# Substitutions in a nanobody designed against an SLH domain protein

The target was an SLH domain-containing protein from an unclassified Candidatus Gracilibacteria organism, and the sequence used may represent just one domain.

Target sequence: MGITSRLEDNTTRQELVYMILAFLNKILKKNLNINNLKNAGVWNGQRPNDKVTGYEFTLMINKTKEVYKLK

The site was largely helical, with a hydrophobic surface bordered by charged side chains and loops near the N-terminus. The binder was a 126-residue nanobody, numbered here sequentially along the chain rather than by an antibody scheme.

Starting nanobody: QVQLVESGGGLVQAGGSLRLSCAASGRTDSSFVTGWFRQAQGKEREFVATIYDGGPLTYYTNSVKGRFTISRDDATNTVYLQMNSLKPEDTAIYYCAASTTFSFGFPTGPGDYDYWGQGTQVTVSS

Here is the predicted structure of the unmutated complex.
């Protein structure tokens, strides 16, 4: 999957957070919201409309896997 | 395993409005995105708009931005396409589509979608 190249296509930091939420809530059958991810440290809530970098994408995904015990 | 039924198409004068509905049934809990495509006579099926299930994320093709709005009612598993300021160029069969495969980004290709409705005709007269 070309995850990093997709994020170079103008995806914002907040958009990525919502995509992560869509995945988590569907797969794990949860009812998480954007503040749950902030409180868990997946993102800090800042610069929501800035384009997400590949580095930031990797950090956010790795933290998500850690917090929600994903492979 | 997702069934999609479009409704709300019809004949409308240029400048008018229509609201399309896409009612989903079956294993709707496995769908990540719902989108609208359209196909004018003699043309390829083209992307119009998409919306993520459960989130506020939407994405539009440039020619409809500001005129069309995609929205979702989670309680009824129905996605809407509000079409305002319609032009004759908007005339097409409109298809609702759903994807059960997750990937990051906005899926804009027909091949990104697994399930399709039968389509509803929209005709905009001058």
């Amino acid at each position: 999957m070309g995850i990093t190249s997709r994020l170079e296509d103008n995806t914002t930091r907040q958009e990525l957070v919502y995509m992560i939420l869509a995945f988590l809530n569907k797969i794990l059958k949860k009812n998480l919201n954007i503040n749950n991810l902030k409180n868990a440290g997946v993102w800090n809530g800042q610069r929501p409309n800035d384009k997400v970098t590949g580095y930031e994408f990797t950090l956010m995904i790795n933290k998500t896997k850690e917090v929600y015990k994903l492979k | 395993q997702v069934q999609l039924v479009e409704s709300g198409g019809g004949l409308v004068q240029a400048g008018g409005s229509l609201r399309l509905s896409c009612a989903a049934s079956g294993r709707t809990d496995s769908s990540f995105v719902t989108g609208w495509f359209r196909q004018a006579q003699g043309k390829e099926r083209e992307f119009v708009a998409t919306i993520y299930d459960g989130g506020p994320l939407t994405y539009y093709t440039n020619s409809v931005k500001g005129r069309f709005t995609i929205s979702r009612d989670d309680a009824t598993n129905t996605v809407y396409l509000q079409m305002n300021s319609l032009k004759p160029e908007d005339t097409a069969i409109y298809y609702c589509a759903a994807s059960t495969t997750f990937s990051f980004g906005f899926p804009t290709g027909p091949g990104d979608y697994d399930y399709w409705g039968q389509g509803t005709q929209v005709t905009v007269s001058s």

Nothing was measured experimentally; all structures and binding effects are computational predictions. Each mutant was made from, and compared with, the best design so far, called the parent sequence.

## 1. S31D

Ser31 in CDR1 made a backbone hydrogen bond to the target's Lys26. In the prediction, S31D seemed to hurt binding. Aspartate kept that bond but formed no salt bridge with the lysine. Elsewhere, Phe32 lost the target's Phe23 and Phe102 lost its Met19, so looser packing may have been the cost.

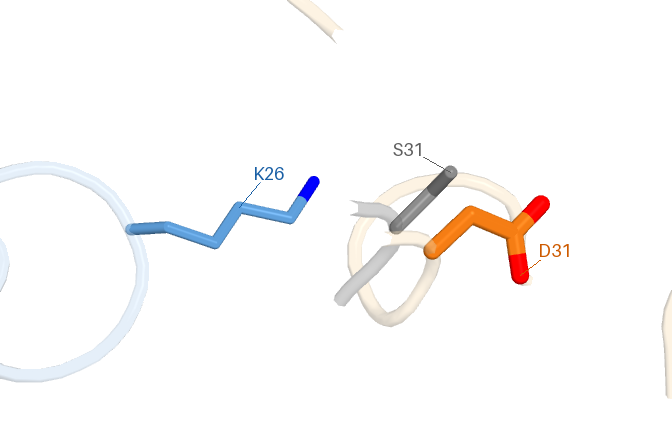
S31D beside the target's Lys26, with the old side chain in gray, the new one in orange and target residues in blue. Dashes in these pictures mark polar contacts in a single prediction; the text counts only contacts that most of the models share.

## 2. F102E

Phe102 in CDR3 lay against the target's Met19 and Phe23. F102E is worth a look because it severely impaired predicted binding. The nanobody could no longer be placed reliably, probably because a carboxylate is costly to bury against such nonpolar partners.

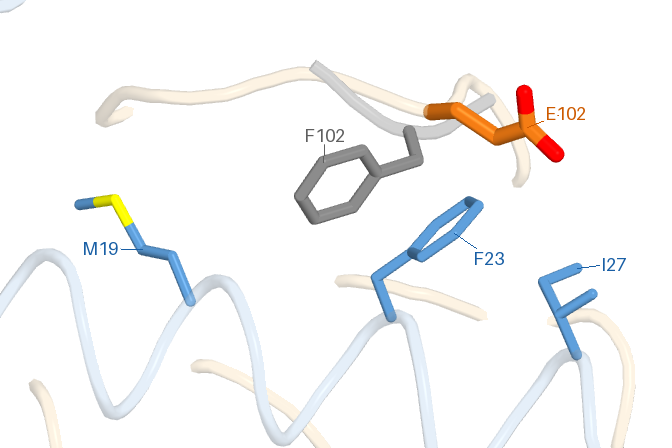
F102E laid onto the parent's pose, with the target's Met19, Phe23 and Ile27.

## 3. Y52W and G55A

In CDR2, Tyr52 rested on the target's Met19 and Ala22, while Gly55 had no steady contact. With Y52W and G55A in the sequence, predicted affinity was higher, and this mutant became the parent sequence. Trp52 kept the same partners, and Ala55 reached the target's Tyr18. Both added nonpolar surface, a plausible source of the gain, though their contributions could not be separated.

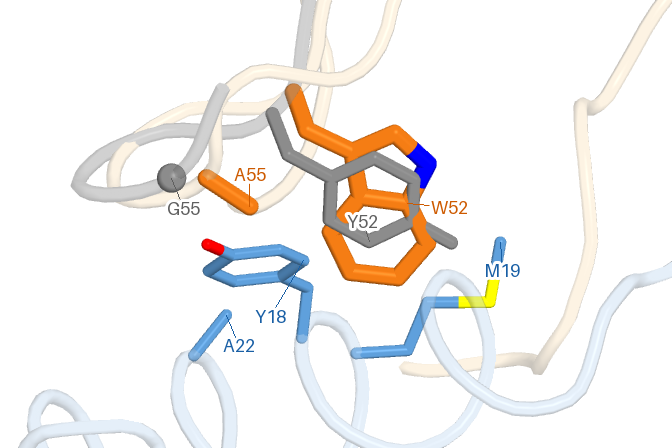
Y52W and G55A with the target's Tyr18, Met19 and Ala22.

## 4. T100S and F102Y

Thr100 in CDR3 only grazed the target's Met1, and Phe102 covered its Met19 and Phe23. Binding of the T100S/F102Y mutant was expected to decrease relative to the parent. Ser100 made no steady contact. Tyr102 stayed on Phe23 but traded packing on Met19 for a hydrogen bond to its backbone. The binder's Tyr59 gained the target's Asn10, while Phe32 lost Phe23. The new polar contacts may not have repaid the lost packing.

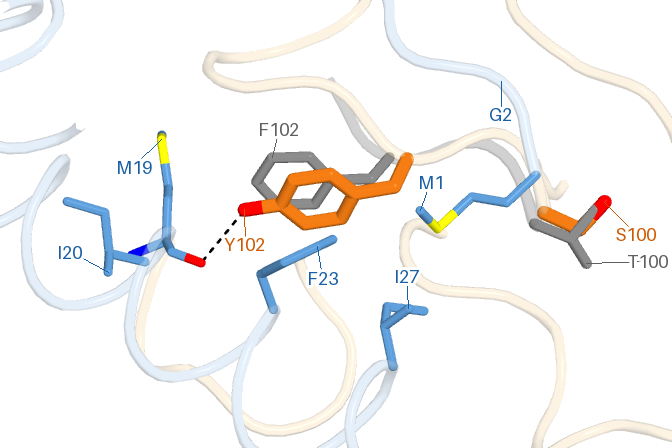
T100S and F102Y among the target's Met1, Met19, Phe23 and Ile27.

## 5. L57D and F104E

Leu57 in CDR2 touched the target's Glu15, Tyr18 and Met19. Phe104 in CDR3 sat in a pocket formed by the target's Ile3, Leu16, Met19, Ile20, Phe57 and Ile61. L57D with F104E seemed very damaging to predicted binding, and no credible pose emerged. Either charge could have been responsible, since one would face a glutamate and the other a hydrophobic pocket.

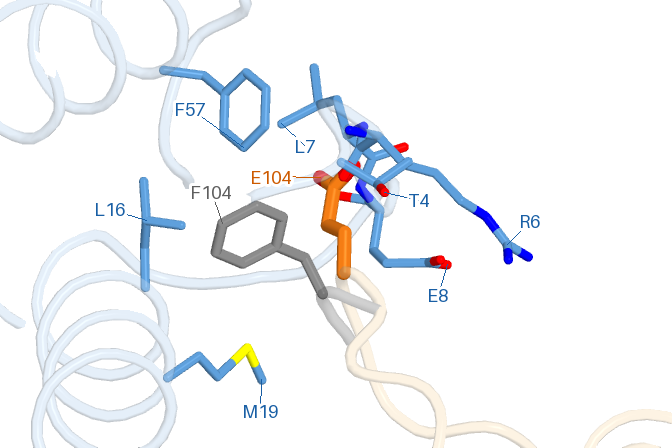
F104E laid onto the parent's pose, near the target's Leu7, Leu16, Met19 and Phe57.

## 6. S31I and G54A

Ser31 made its backbone bond to the target's Lys26, and Gly54 in CDR2 brushed the target's Ala22. S31I with G54A deserves attention because it greatly improved predicted binding, and the pair was carried forward.

Local changes explained little: Ile31 kept the backbone bond, and Ala54 only skimmed Ala22 and Lys26. The pose shifted, however. Phe102 left the target's Met19, gained its Ile27 and paired with its Gly2 backbone, while Tyr59 settled against its Asn10 and Phe32 lost its Phe23. This reseating probably mattered, but neither substitution could be credited alone.

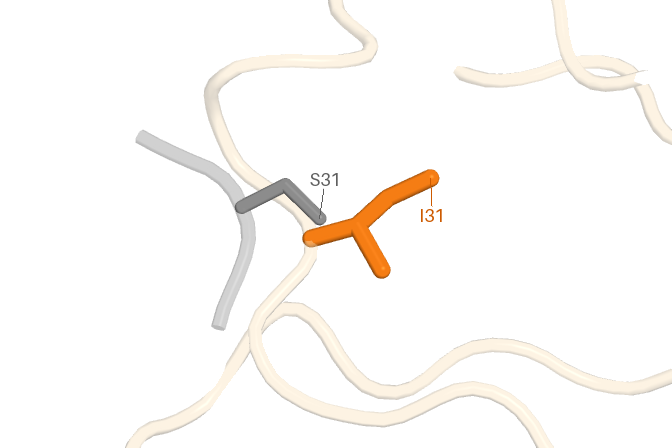
S31I, with no target residue close enough to be drawn.

## 7. W52S and L57V

Trp52 contacted the target's Met19 and Ala22, and Leu57 its Glu15, Tyr18 and Met19. Once W52S and L57V were introduced, predicted affinity was much lower, with no dependable pose. Shortening both side chains presumably removed too much of CDR2's cover over the helix.

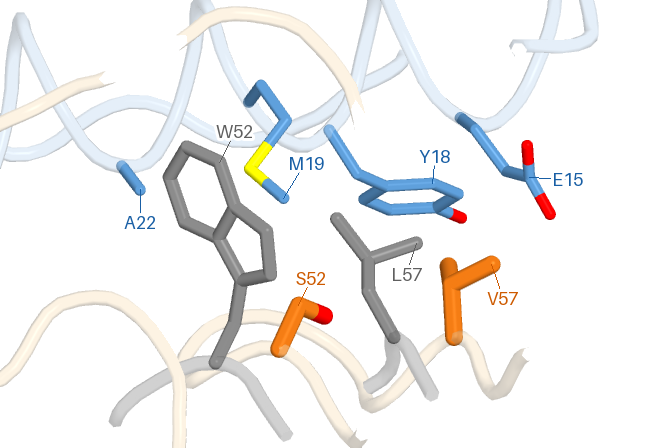
W52S and L57V with the target's Glu15, Tyr18, Met19 and Ala22.

## 8. F102L

Phe102 now spanned the target's Met1, Phe23 and Ile27 and bonded to the Gly2 backbone. For F102L, binding was expected to fall far below the parent's. Leucine retained only Phe23. Phe104 also lost its backbone bond to Gly2, and Trp52 and Pro56 lost the target's Ala22 and Tyr18, respectively. Hydrophobicity alone was apparently insufficient here; the ring's reach and flat shape seemed to matter.

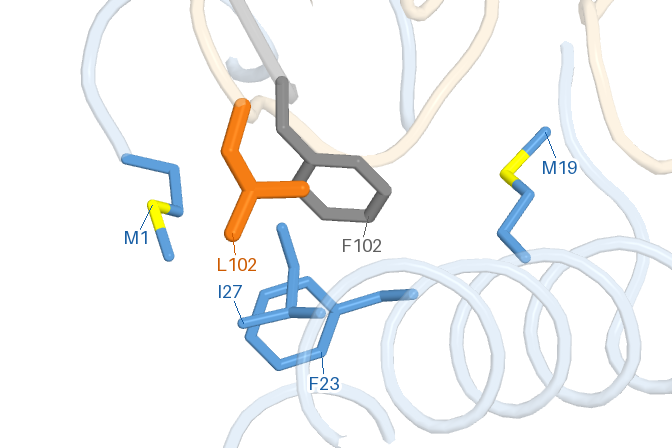
F102L with the target's Met1, Met19, Phe23 and Ile27.

## 9. A54V and F102L

Ala54 lightly touched the target's Ala22 and Lys26, while Phe102 bridged its N-terminus and helix. A54V with F102L appeared to hurt predicted binding badly. Val54 packed against Ala22, but Leu102 again held only the target's Phe23. Phe104 gained Phe23 while losing the target's Met1 and Gly2. F102L alone had already caused a large drop, and valine did not rescue it.

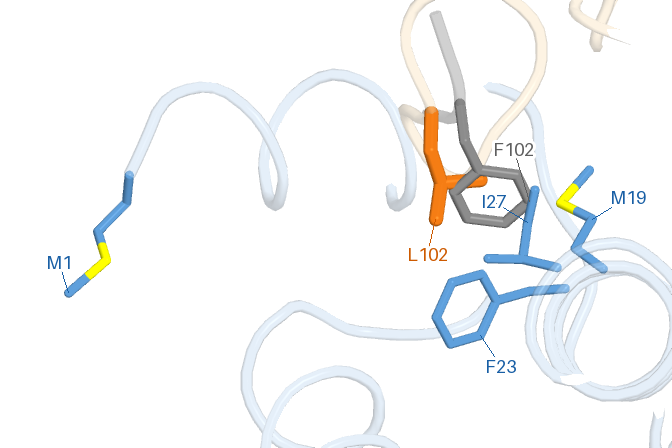
F102L in the double mutant, with the target's Met1, Met19, Phe23 and Ile27.

## 10. D53Y and F106M

Asp53 in CDR2 formed a salt bridge with the target's Lys26. Phe106 in CDR3 lay on the target's Asn10, Glu15 and Met19, with a backbone bond to Asn10. D53Y with F106M is of interest because it sharply weakened predicted binding. Tyr53 hardly reached Lys26, and Met106 lost Asn10, as did Tyr59. New contacts from Ala54 and Ala55 evidently did not compensate. Flexible methionine may have supported this edge less well than a ring, though the pairing left the cause open.

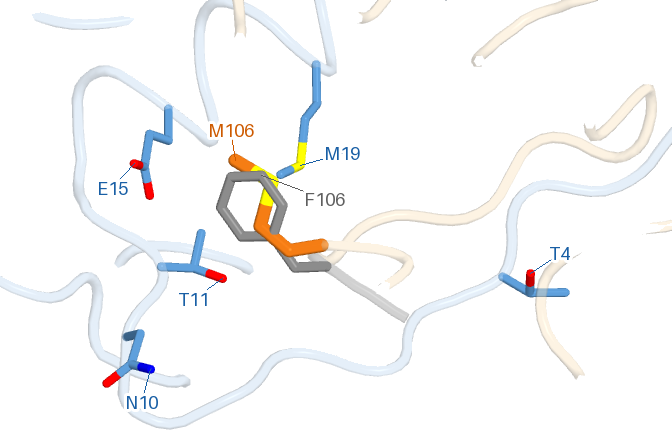
F106M with the target's Thr4, Asn10, Thr11, Glu15 and Met19.

## 11. D53Y and F102D

The parent's Asp53 paired with the target's Lys26, and Phe102 lay across its Met1, Phe23 and Ile27. With D53Y and F102D in place, predicted affinity was far lower and no pose could be trusted. A charge at 102 was the likely problem, given F102E, although Tyr53 may have contributed.

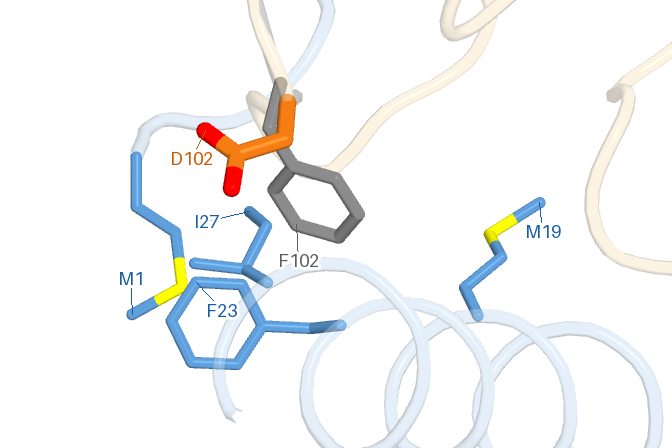
F102D laid onto the parent's pose, with the target's Met1, Met19, Phe23 and Ile27.

## 12. D29N and F104L

Asp29 in CDR1 made a backbone hydrogen bond to the target's Lys26. Phe104 filled the pocket and bonded to the target's Gly2 and Thr4 backbone. The D29N/F104L mutant was expected to bind less well than the parent. Both positions kept their backbone bonds, but Leu104 no longer reached the target's Ile3 or Ile20. Underfilling the pocket was a reasonable explanation, although the lost charge at 29 was not tested separately.

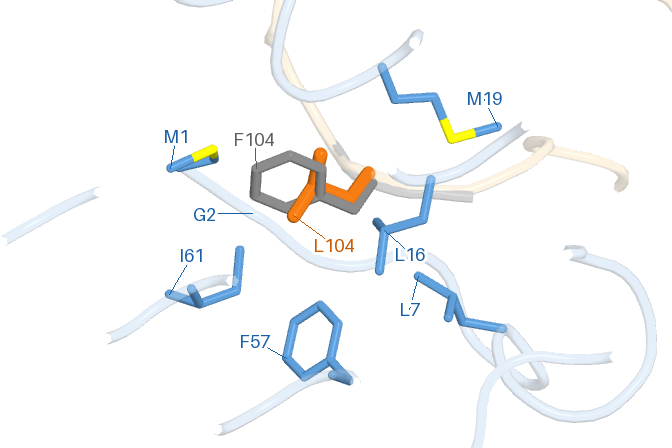
F104L among the target's Met1, Leu7, Leu16, Met19, Phe57 and Ile61.

## 13. F102I and F106Y

Phe102 held the target's Met1, Gly2, Phe23 and Ile27, and Phe106 its Asn10, Glu15 and Met19. F102I with F106Y seemed to hurt greatly in the prediction. Like leucine, Ile102 kept only Phe23. Tyr106 hydrogen-bonded to Glu15 and exchanged Asn10 for the target's Asp9. Phe104 lost Met1 and Gly2, and both it and the binder's Asp112 engaged the target's Arg6. These new bonds apparently could not replace the grip on the N-terminus.

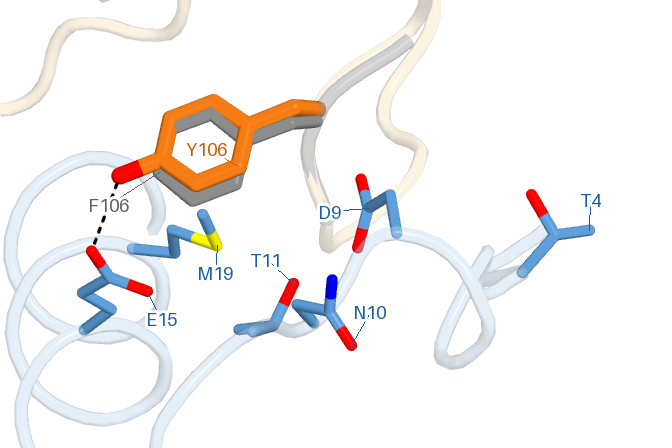
F106Y with the target's Asp9, Asn10, Glu15 and Met19.

## 14. A55L and S103T

Ala55 now just brushed the target's Tyr18 and Ala22, and Ser103 in CDR3 touched its Ile3. A55L with S103T merits a look because it impaired predicted binding. Leu55 packed on Tyr18, Met19 and Ala22, and Thr103 added the target's Gly2. However, the binder's Pro56 and Leu57 lost Tyr18, and Trp52 lost Ala22, suggesting that the larger side chain at 55 crowded out its neighbors.

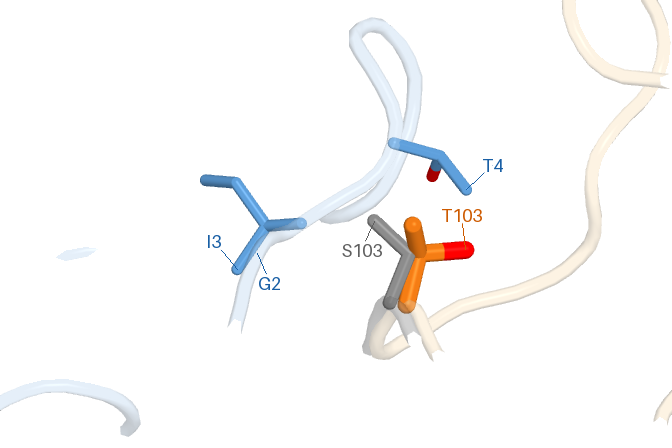
S103T with the target's Gly2, Ile3 and Thr4.

## 15. I31E and F106Y

Ile31 bonded through its backbone to the target's Lys26, and Phe106 rested on its Asn10, Glu15 and Met19. Once I31E and F106Y were present, computed affinity was lower. Glu31 kept the backbone bond without forming a salt bridge. Tyr106 again bonded to Glu15 and lost Asn10, while Phe102 and Phe104 both lost the target's Gly2. The hydroxyl may have pulled CDR3 out of position, but an acid at 31 had also been unfavorable by itself.

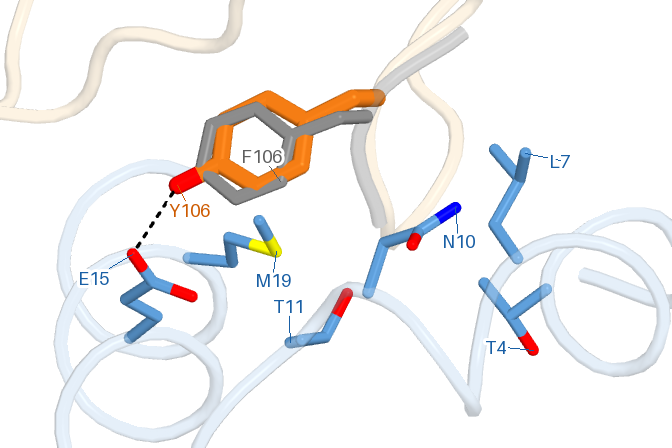
F106Y with the target's Leu7, Asn10, Glu15 and Met19.

## 16. D53W

Asp53 still formed its salt bridge with the target's Lys26. With D53W, binding was expected to increase relative to the parent, and the substitution was kept. Trp53 made no steady target contact. Ser103 gained the target's Gly2, while Ile31 lost its bond to Lys26, Phe104 its contact with Ile3, and Phe106 its bond to Asn10. These changes did not explain the gain. The salt bridge was evidently dispensable, so its loss was unlikely to account alone for the D53Y mutants.

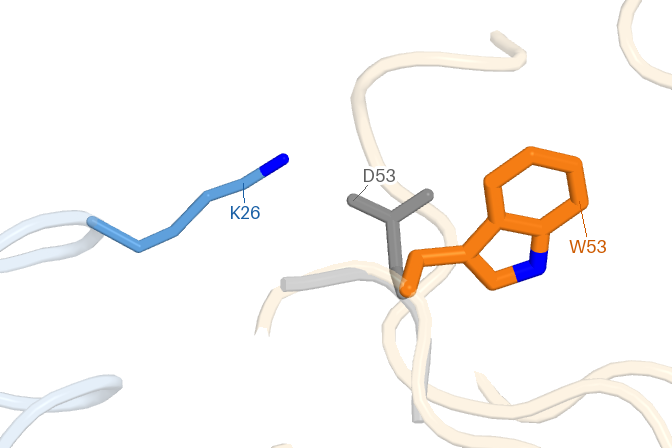
D53W near the target's Lys26.

## 17. F32L and Y59E

Phe32 in CDR1 leaned on the target's Ile27, and Tyr59 in CDR2 on its Asn10. F32L with Y59E seemed to reduce predicted binding substantially. Leu32 touched Lys26 and Ile27, but Glu59 scarcely reached Asn10. CDR3 gained contacts with the target's Arg6 while letting go of Gly2, and Phe102 lost Met1. The rings at opposite edges of the site may have helped hold the pose.

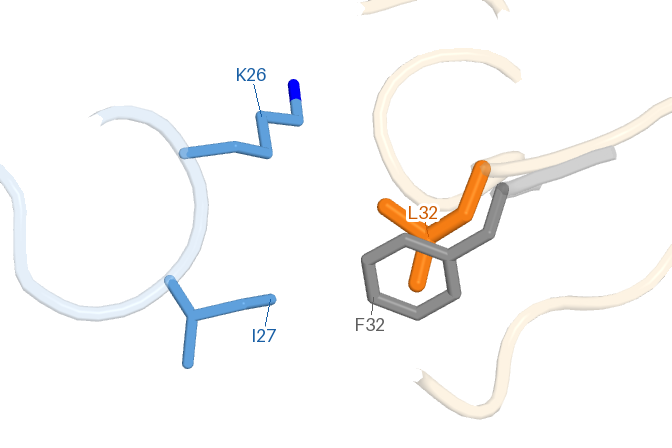
F32L with the target's Lys26 and Ile27.

## 18. P56M

Pro56 in CDR2 sat against the target's Tyr18. P56M is worth examining because it greatly impaired predicted binding. Methionine found no steady contact, Leu57 also lost Tyr18, and Phe102 lost the target's Met1 and Gly2. Proline's constrained backbone probably shaped the turn that presented CDR2 to the helix.

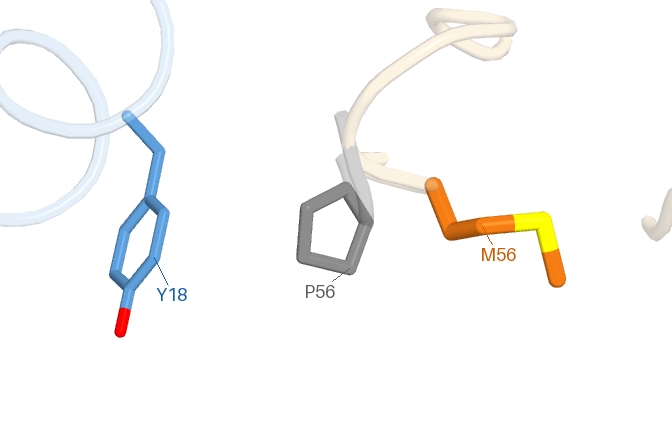
P56M with the target's Tyr18.

## 19. W52E and A55W

Trp52 covered the target's Met19 and Ala22, and Ala55 contacted its Tyr18. With W52E and A55W in the sequence, predicted affinity was much lower, and the model gave no convincing placement. A charge on the nonpolar patch, excess bulk at 55, or both could have been responsible.

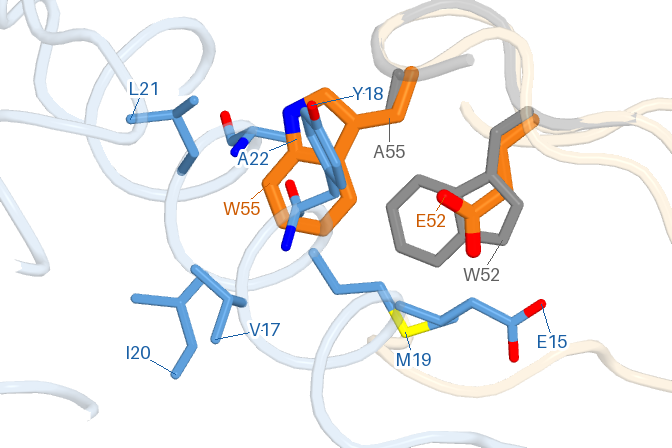
W52E and A55W laid onto the parent's pose, with the target's Glu15, Tyr18, Met19 and Ala22.

## The final design

The best design overall was mutant 16, carrying S31I, Y52W, D53W, G54A and G55A. It was predicted to bind far better than the starting nanobody, with a confidently modelled interface.

Final nanobody: QVQLVESGGGLVQAGGSLRLSCAASGRTDSIFVTGWFRQAQGKEREFVATIWWAAPLTYYTNSVKGRFTISRDDATNTVYLQMNSLKPEDTAIYYCAASTTFSFGFPTGPGDYDYWGQGTQVTVSS

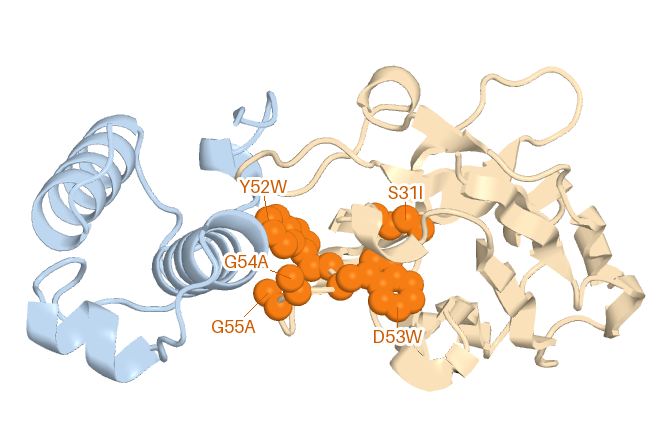
The final complex, with the target in pale blue, the binder in pale orange and side chains that differ from the start as orange spheres.

## What the target wants from a binder

The predictions favored a hydrophobic interface led by the phenylalanines of CDR3. Phe104 filled the pocket lined by the target's Leu16, Met19, Ile20, Phe57 and Ile61, Phe102 spanned its Met1, Phe23 and Ile27, and Phe106 covered its Asn10, Glu15 and Met19. Backbone bonds to the target's Gly2 and Thr4 completed this arrangement. The evidence was firmest at 102, where neither leucine nor glutamate could replace the ring; 104 and 106 were changed only in pairs.

Against the target's Tyr18, Met19 and Ala22, the models preferred a large aromatic at 52, small alanines at 54 and 55, proline at 56 and leucine at 57. Phe32 and Tyr59 held the edges. Ile31 and Trp53 belonged to the favored sequence without a clear packing role.

The predictions argued against acids on the hydrophobic face or at 31, smaller replacements for the rings, extra bulk at 55 and loss of Pro56. Added hydrogen bonds or salt bridges generally did not pay when the existing packing loosened.